# Editing a minibinder against a cytochrome P460 domain

A proline marked the site on the target, a bacterial cytochrome P460 domain-containing protein. It sat in a loop just past a helix, with side chains from an 85-residue minibinder gathered around it. All structures and binding outcomes here were computed predictions, not measurements.

Target sequence: MKWFPMMLLALALAPLGVSAADAPVAPNGIALFGDYRSWEVIAPSYREDKNHIRVVLGNPAAVKAMRAKVRPMPDGAVLAKVAWTVRKHPDFPVATVPDSFAQVEFMVKDTAKYKDTGGWGFARFVGNSYKPYGKDAGFVMECFGCHTPVKGNDYLFTGYAQVP

Starting binder: MSDKSLKEKLMEVIFYLESLPEEDGKESIFDLEPTDKNYKKIKEAFRKIEELKKKYNTDMMKDFKKAWKIIYKAFLKRYEEAKKQ

The binder's first and third helices met at that proline, target P149. The third also ran along target M141 to T148, while a binder loop reached target Y133, F139 and E142. Each mutant of the binder was compared with the working design, the best one so far.

## 1. Mutant L10N/D59E/M60V

Predicted binding with L10N/D59E/M60V worsened. In helix 1, N10 kept the leucine's contact with target P149. In helix 3, E59 only grazed target K151, where the aspartate had rested, and the shorter V60 largely withdrew from target T148 and P149. Looser packing there may have contributed, and the starting binder remained the working design.

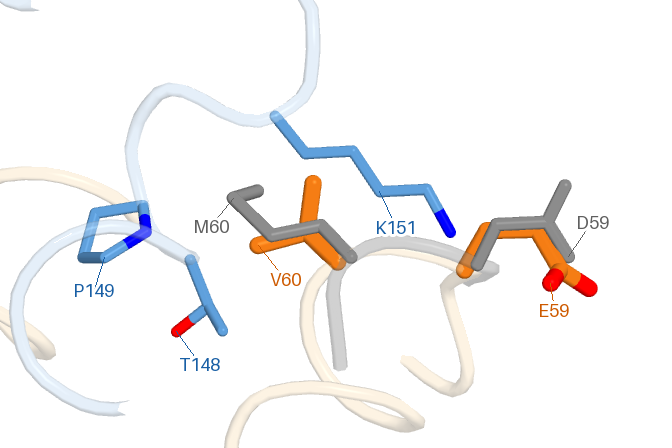
M60V and D59E near target T148, P149 and K151, with old side chains gray, new ones orange and target residues blue. Throughout, dashed lines are the polar contacts of just the one model drawn; the text goes by what most predictions agree on, which may be fewer bonds.

## 2. Mutant L10P/E18S/F64L

Applied to this binder, L10P/E18S/F64L was predicted to be detrimental. In helix 1, P10 lost target P149, and S18 gave up a salt bridge to target R47. In helix 3, L64 reached target T148 but no longer P149. Proline also tends to disrupt helices, so several causes were plausible.

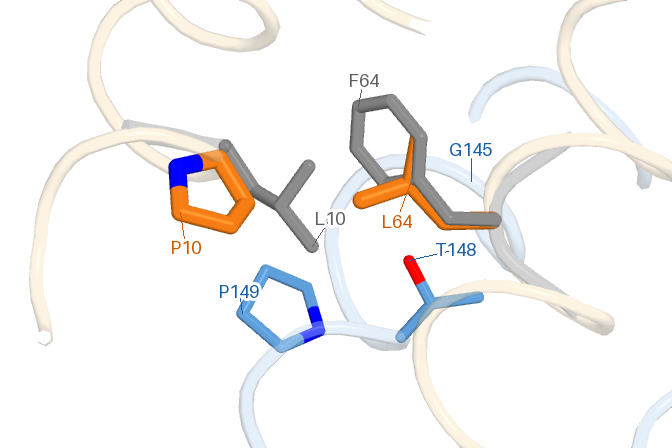
F64L and L10P beside target G145, T148 and P149.

## 3. Mutant L10F/F30H/D63Y

The L10F/F30H/D63Y mutant looked, as modelled, like a far worse binder than the working design. Binder L10 had touched target P149, and loop residue F30 had covered target G138, F139 and E142. In helix 3, D63 had formed a salt bridge with target K151 and a hydrogen bond with target Y155. The mutant could not be placed reliably, leaving no new contacts to explain the drop.

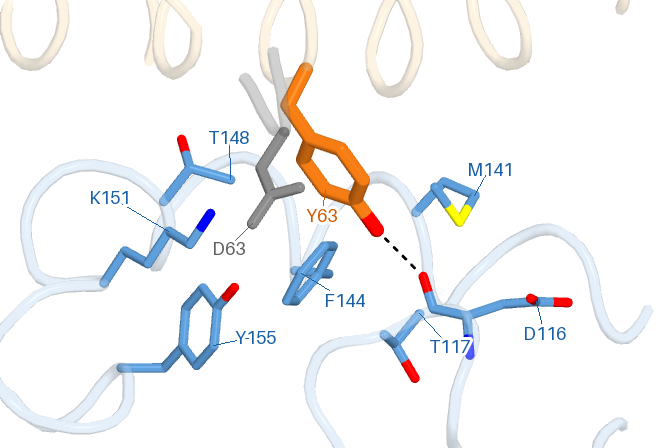
D63Y among target residues including F144, T148, K151 and Y155.

## 4. Mutant I14V/K66R

With I14V/K66R in place, predicted binding rose. The smaller V14 in helix 1 stayed against target C146 but left P149. In helix 3, R66 kept the lysine's hydrogen bond to the backbone of target D116. Target K151 now lay against binder M60 instead of D59 and D63. These shifts did not clearly explain the gain. Both edits were carried forward.

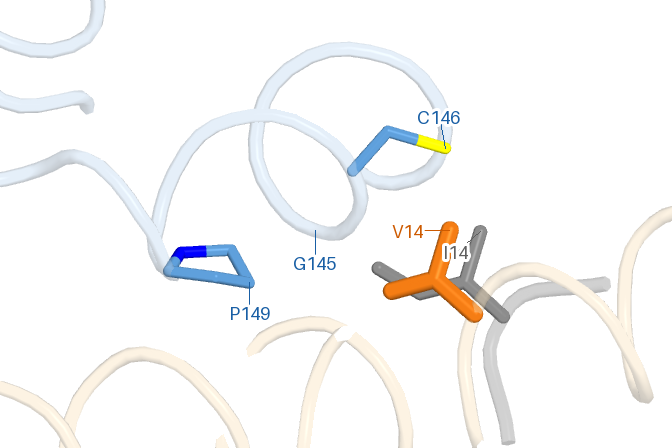
I14V next to target G145, C146 and P149.

## 5. Mutant V14A/I29S/F64L

Computed binding with V14A/I29S/F64L worsened sharply. Every edit shrank a hydrophobic side chain. Binder A14 scarcely reached target C146, loop residue S29 only brushed target E142, and binder L64 lost target P149. Binder W68 also lost its hydrogen bond to the backbone of target G145, suggesting that the loosening had spread.

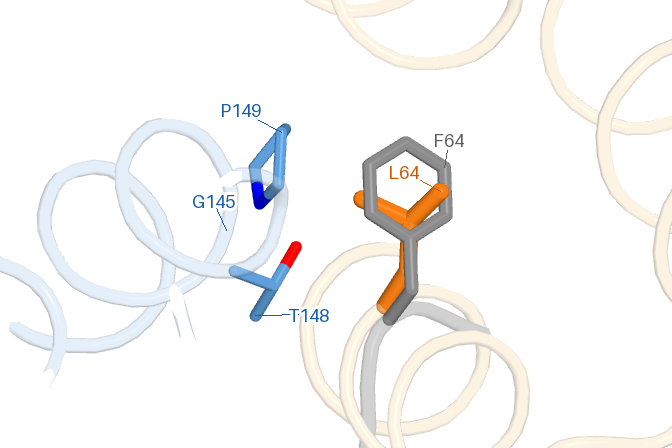
F64L facing target G145, T148 and P149.

## 6. Mutant M11V/F64Q

M11V/F64Q was predicted to be highly detrimental to binding. In helix 1, M11 had spanned target P149 and F157, whereas valine reached only P149. Binder Q64 traded the aromatic ring's packing for hydrogen bonds to target T148 and the G145 backbone, and binder W68 lost its own bond to that backbone. The new polar contacts apparently did not repay these losses.

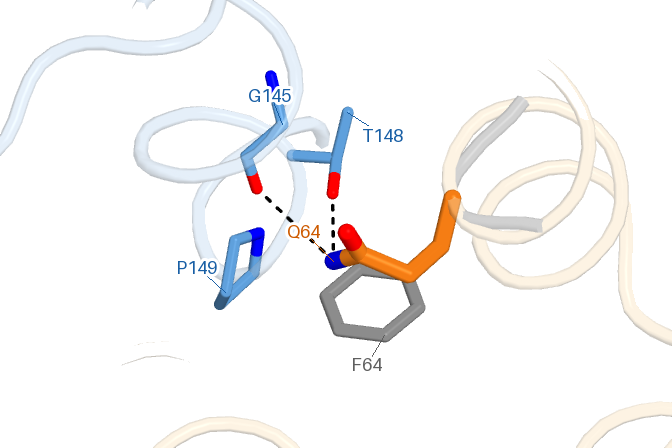
F64Q with target G145, T148 and P149.

## 7. Mutant M11K/F30L/F64N

The M11K/F30L/F64N mutant looked like a worse binder in the prediction. Binder K11 lost target F157, and binder L30 retained only target F139. Like the glutamine before it, binder N64 hydrogen-bonded to target G145 and T148 but left P149. Reduced nonpolar coverage was a likely cost, though no edit could be singled out.

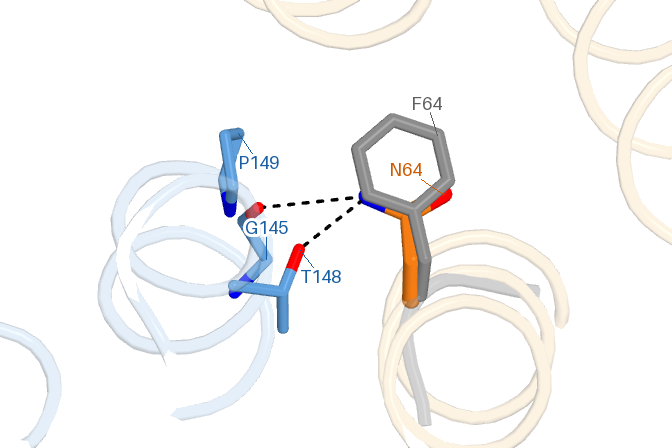
F64N alongside target G145, T148 and P149.

## 8. Mutant K7W/L10A

With K7W/L10A in place, modelled binding stayed about level. Both helix 1 positions still touched target P149, although one grew and the other shrank. The binder loop added backbone hydrogen bonds to target Y133 and E142. Either these positions were tolerant or the edits offset each other. Neither was kept.

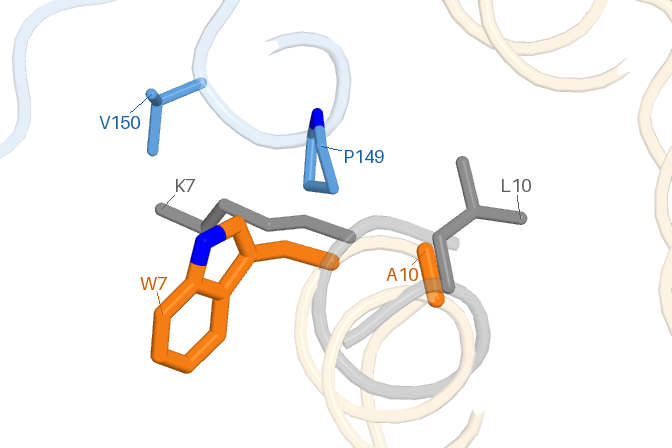
K7W and L10A near target P149 and V150.

## 9. Mutant L10W/M11I/F30Q

Binding with L10W/M11I/F30Q was predicted to worsen. Binder W10 spread across target C146 and P149, but the β-branched I11 lost steady contact with the target. Binder Q30 stayed on target F139, left G138 and E142, and hydrogen-bonded to target K135 and D136. Such bonds must compete with water, which may have made them a poor exchange for hydrophobic contact.

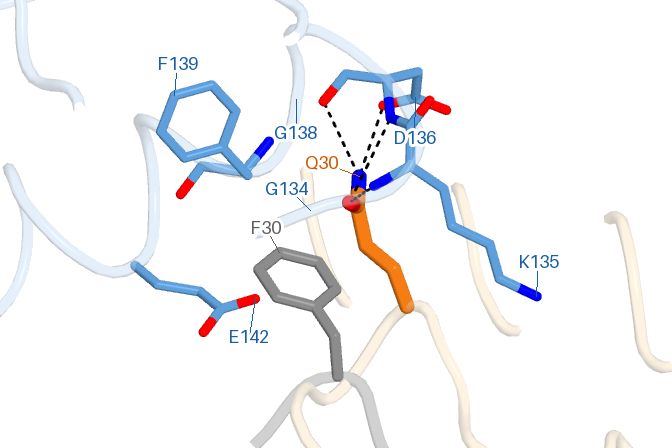
F30Q among target K135, D136, G138, F139 and E142.

## 10. Mutant F30I/F64L

Applied to the working design, F30I/F64L was predicted to be strongly detrimental. Binder I30 kept target F139 but shifted from G138 and E142 toward Y133 and G134. Binder L64 again missed target P149. Both replacements were hydrophobic, so the size or flat shape of at least one phenylalanine probably mattered.

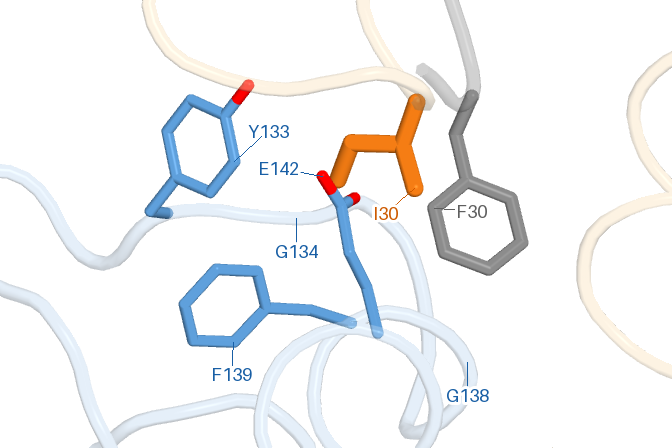
F30I beside target Y133, G134, G138, F139 and E142.

## 11. Mutant E27D/M60Q/I71V

The E27D/M60Q/I71V mutant looked like a better binder than the working design, as computed. Where methionine had only rested against target T148 and P149, binder Q60 hydrogen-bonded to their backbone while still touching target K151. Glutamine offers similar reach with an amide tip, which plausibly suited this spot better than the short valine tried earlier.

Loop residue D27 made only glancing contacts, and V71 in helix 3 kept the isoleucine's contacts with target M141 and E142. No edit was tested alone, and all three were carried forward.

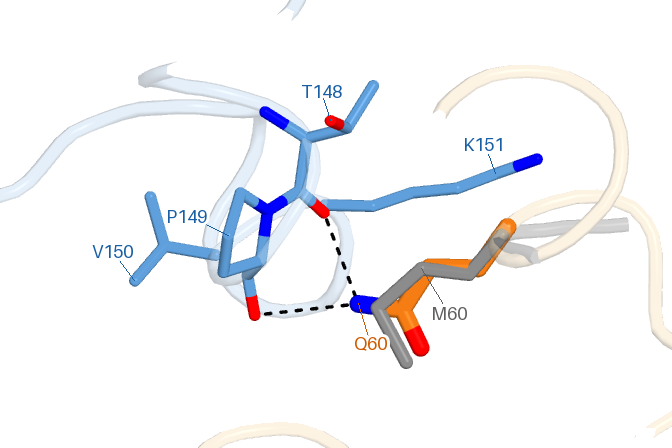
M60Q with target T148, P149, V150 and K151.

## 12. Mutant D59Y/R66M/A67Q

With D59Y/R66M/A67Q in place, predicted binding fell steeply. In helix 3, D59 had skimmed target K151, R66 had bonded to the backbone of target D116, and A67 had sat against target M141. Methionine's side chain cannot donate that bond, and glutamine may have crowded the alanine's space. Without a dependable model of the complex, both ideas remained conjecture.

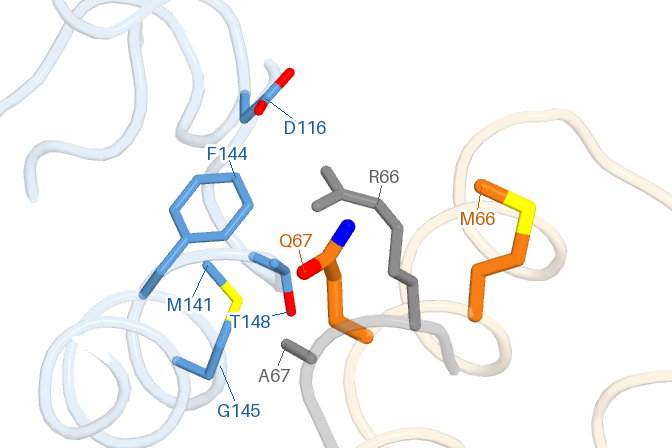
A67Q and R66M near target D116, M141 and F144.

## 13. Mutant K7I/E18N/S28G

Modelled binding with K7I/E18N/S28G roughly held. Binder I7 still touched target P149. The edit at position 18 removed a negative charge that now lay close to target E142, and the backbone there bonded to target K50. In the binder loop, G28 gave up the serine's hydrogen bonds to target Y133 and E142. Gains and losses may have cancelled, and the working design was unchanged.

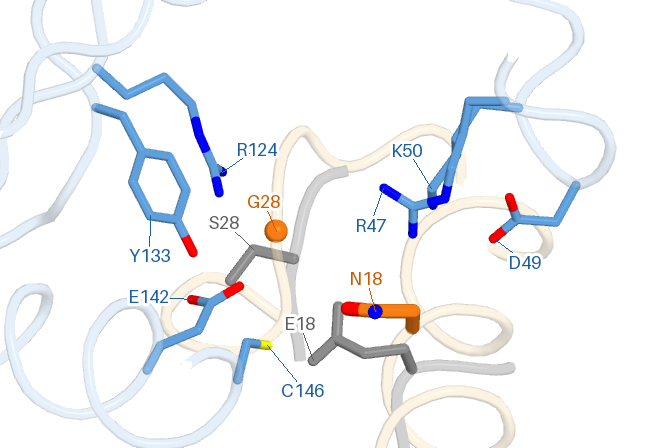
E18N and S28G among target R47, K50, Y133 and E142.

## 14. Mutant M11K/W68T

M11K/W68T was predicted to be severely detrimental. In helix 3, W68 had covered target E142, G145 and C146 and hydrogen-bonded to the G145 backbone. Threonine made no lasting contact, and binder K11 again lost target F157. Glycine leaves room on a helix for a broad ring, so vacating that space was a likely part of the loss.

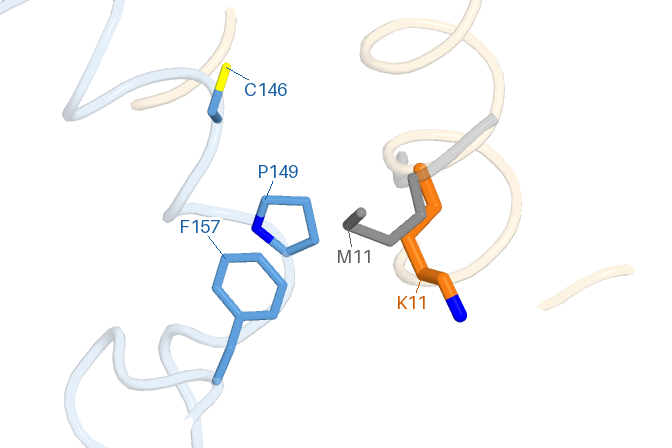
M11K beside target C146, P149 and F157.

## 15. Mutant D31N/F64M/I70L

The D31N/F64M/I70L mutant looked like a worse binder when modelled. Binder position 31 lost a faint contact with target Y133, while L70 in helix 3 kept target M141 and added G138. Binder M64 retained both target T148 and P149. These contacts explained little, although binder S28 and I29 lost their hydrogen bonds to target E142.

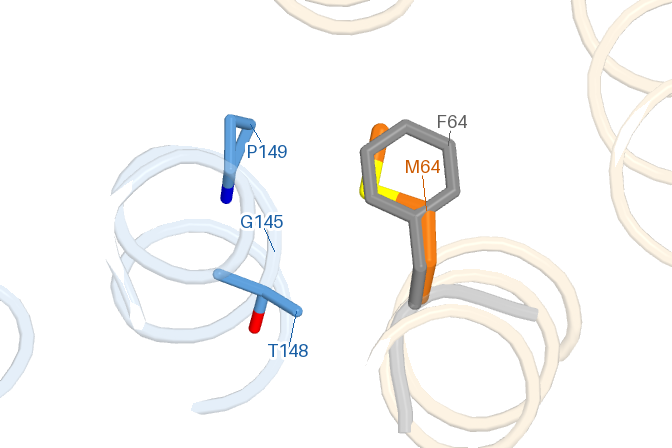
F64M facing target G145, T148 and P149.

## 16. Mutant E18M/E22I/E23A

With E18M/E22I/E23A in place, computed binding rose. In helix 1, M18 kept contact with target C146 without holding a like charge near target E142. Binder I22 exchanged a salt bridge to target K50 for packing against D49 and K50, and binder D27 took over the bridge. Position 23 had no steady target contact before or after. Shedding negative charge near acidic target residues may have helped, and the edits were kept together.

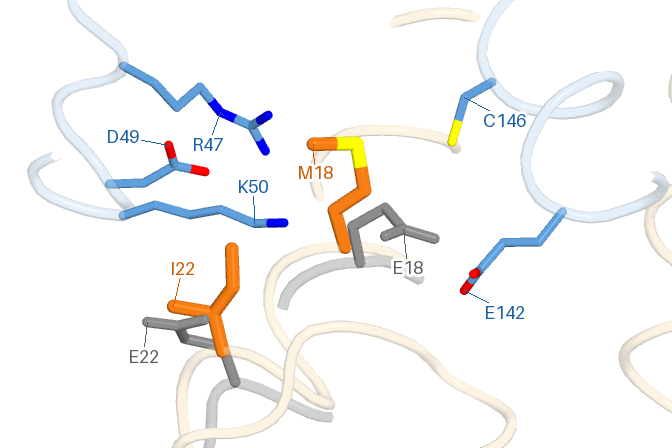
E18M and E22I with target R47, D49, K50, E142 and C146.

## The final design

Mutant 16 was the best overall and was predicted to bind far better than the start, with a confidently modelled interface. It carried I14V/E18M/E22I/E23A/E27D/M60Q/K66R/I71V.

Final binder: MSDKSLKEKLMEVVFYLMSLPIADGKDSIFDLEPTDKNYKKIKEAFRKIEELKKKYNTDQMKDFKRAWKIVYKAFLKRYEEAKKQ

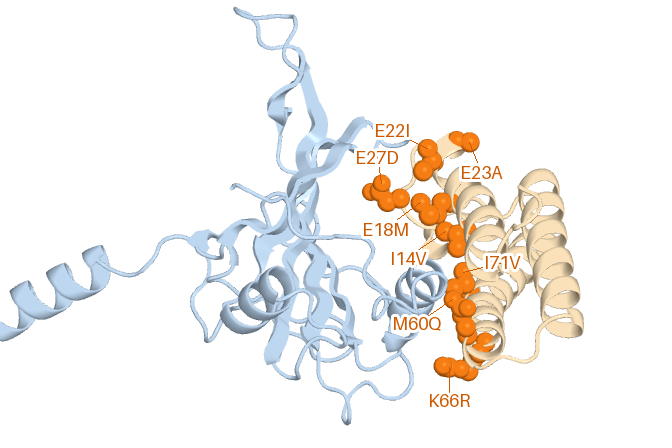
The whole final complex, with the target pale blue, the binder pale orange and side chains that differ from the start as orange spheres.

## What this target wants from a binder

The predictions favored an aromatic core, with binder W68 over target G145, F64 against target T148 and P149, and F30 on target F139 and E142. Beside them, the long, nonpolar M11 reached target F157. Every mutant that replaced one of these four fared worse, though always alongside other edits.

Around that core, the favored designs set compact nonpolar side chains against the target helix: V14 at target C146, and A67 and V71 at target M141. Hydrogen-bond donors lined the edges, with Q60 and R66 reaching target backbone and S28 meeting target Y133 and E142. The best design also had nonpolar residues at binder positions 18 and 22, and an aspartate at 27 for target K50. Binder positions 7 and 10 tolerated some change.

The predictions argued against shrinking the core aromatics or trading their packing for hydrogen bonds. More tentatively, they disfavored proline in helix 1, bulky replacements for binder D63 or A67, and a negative charge close to target E142.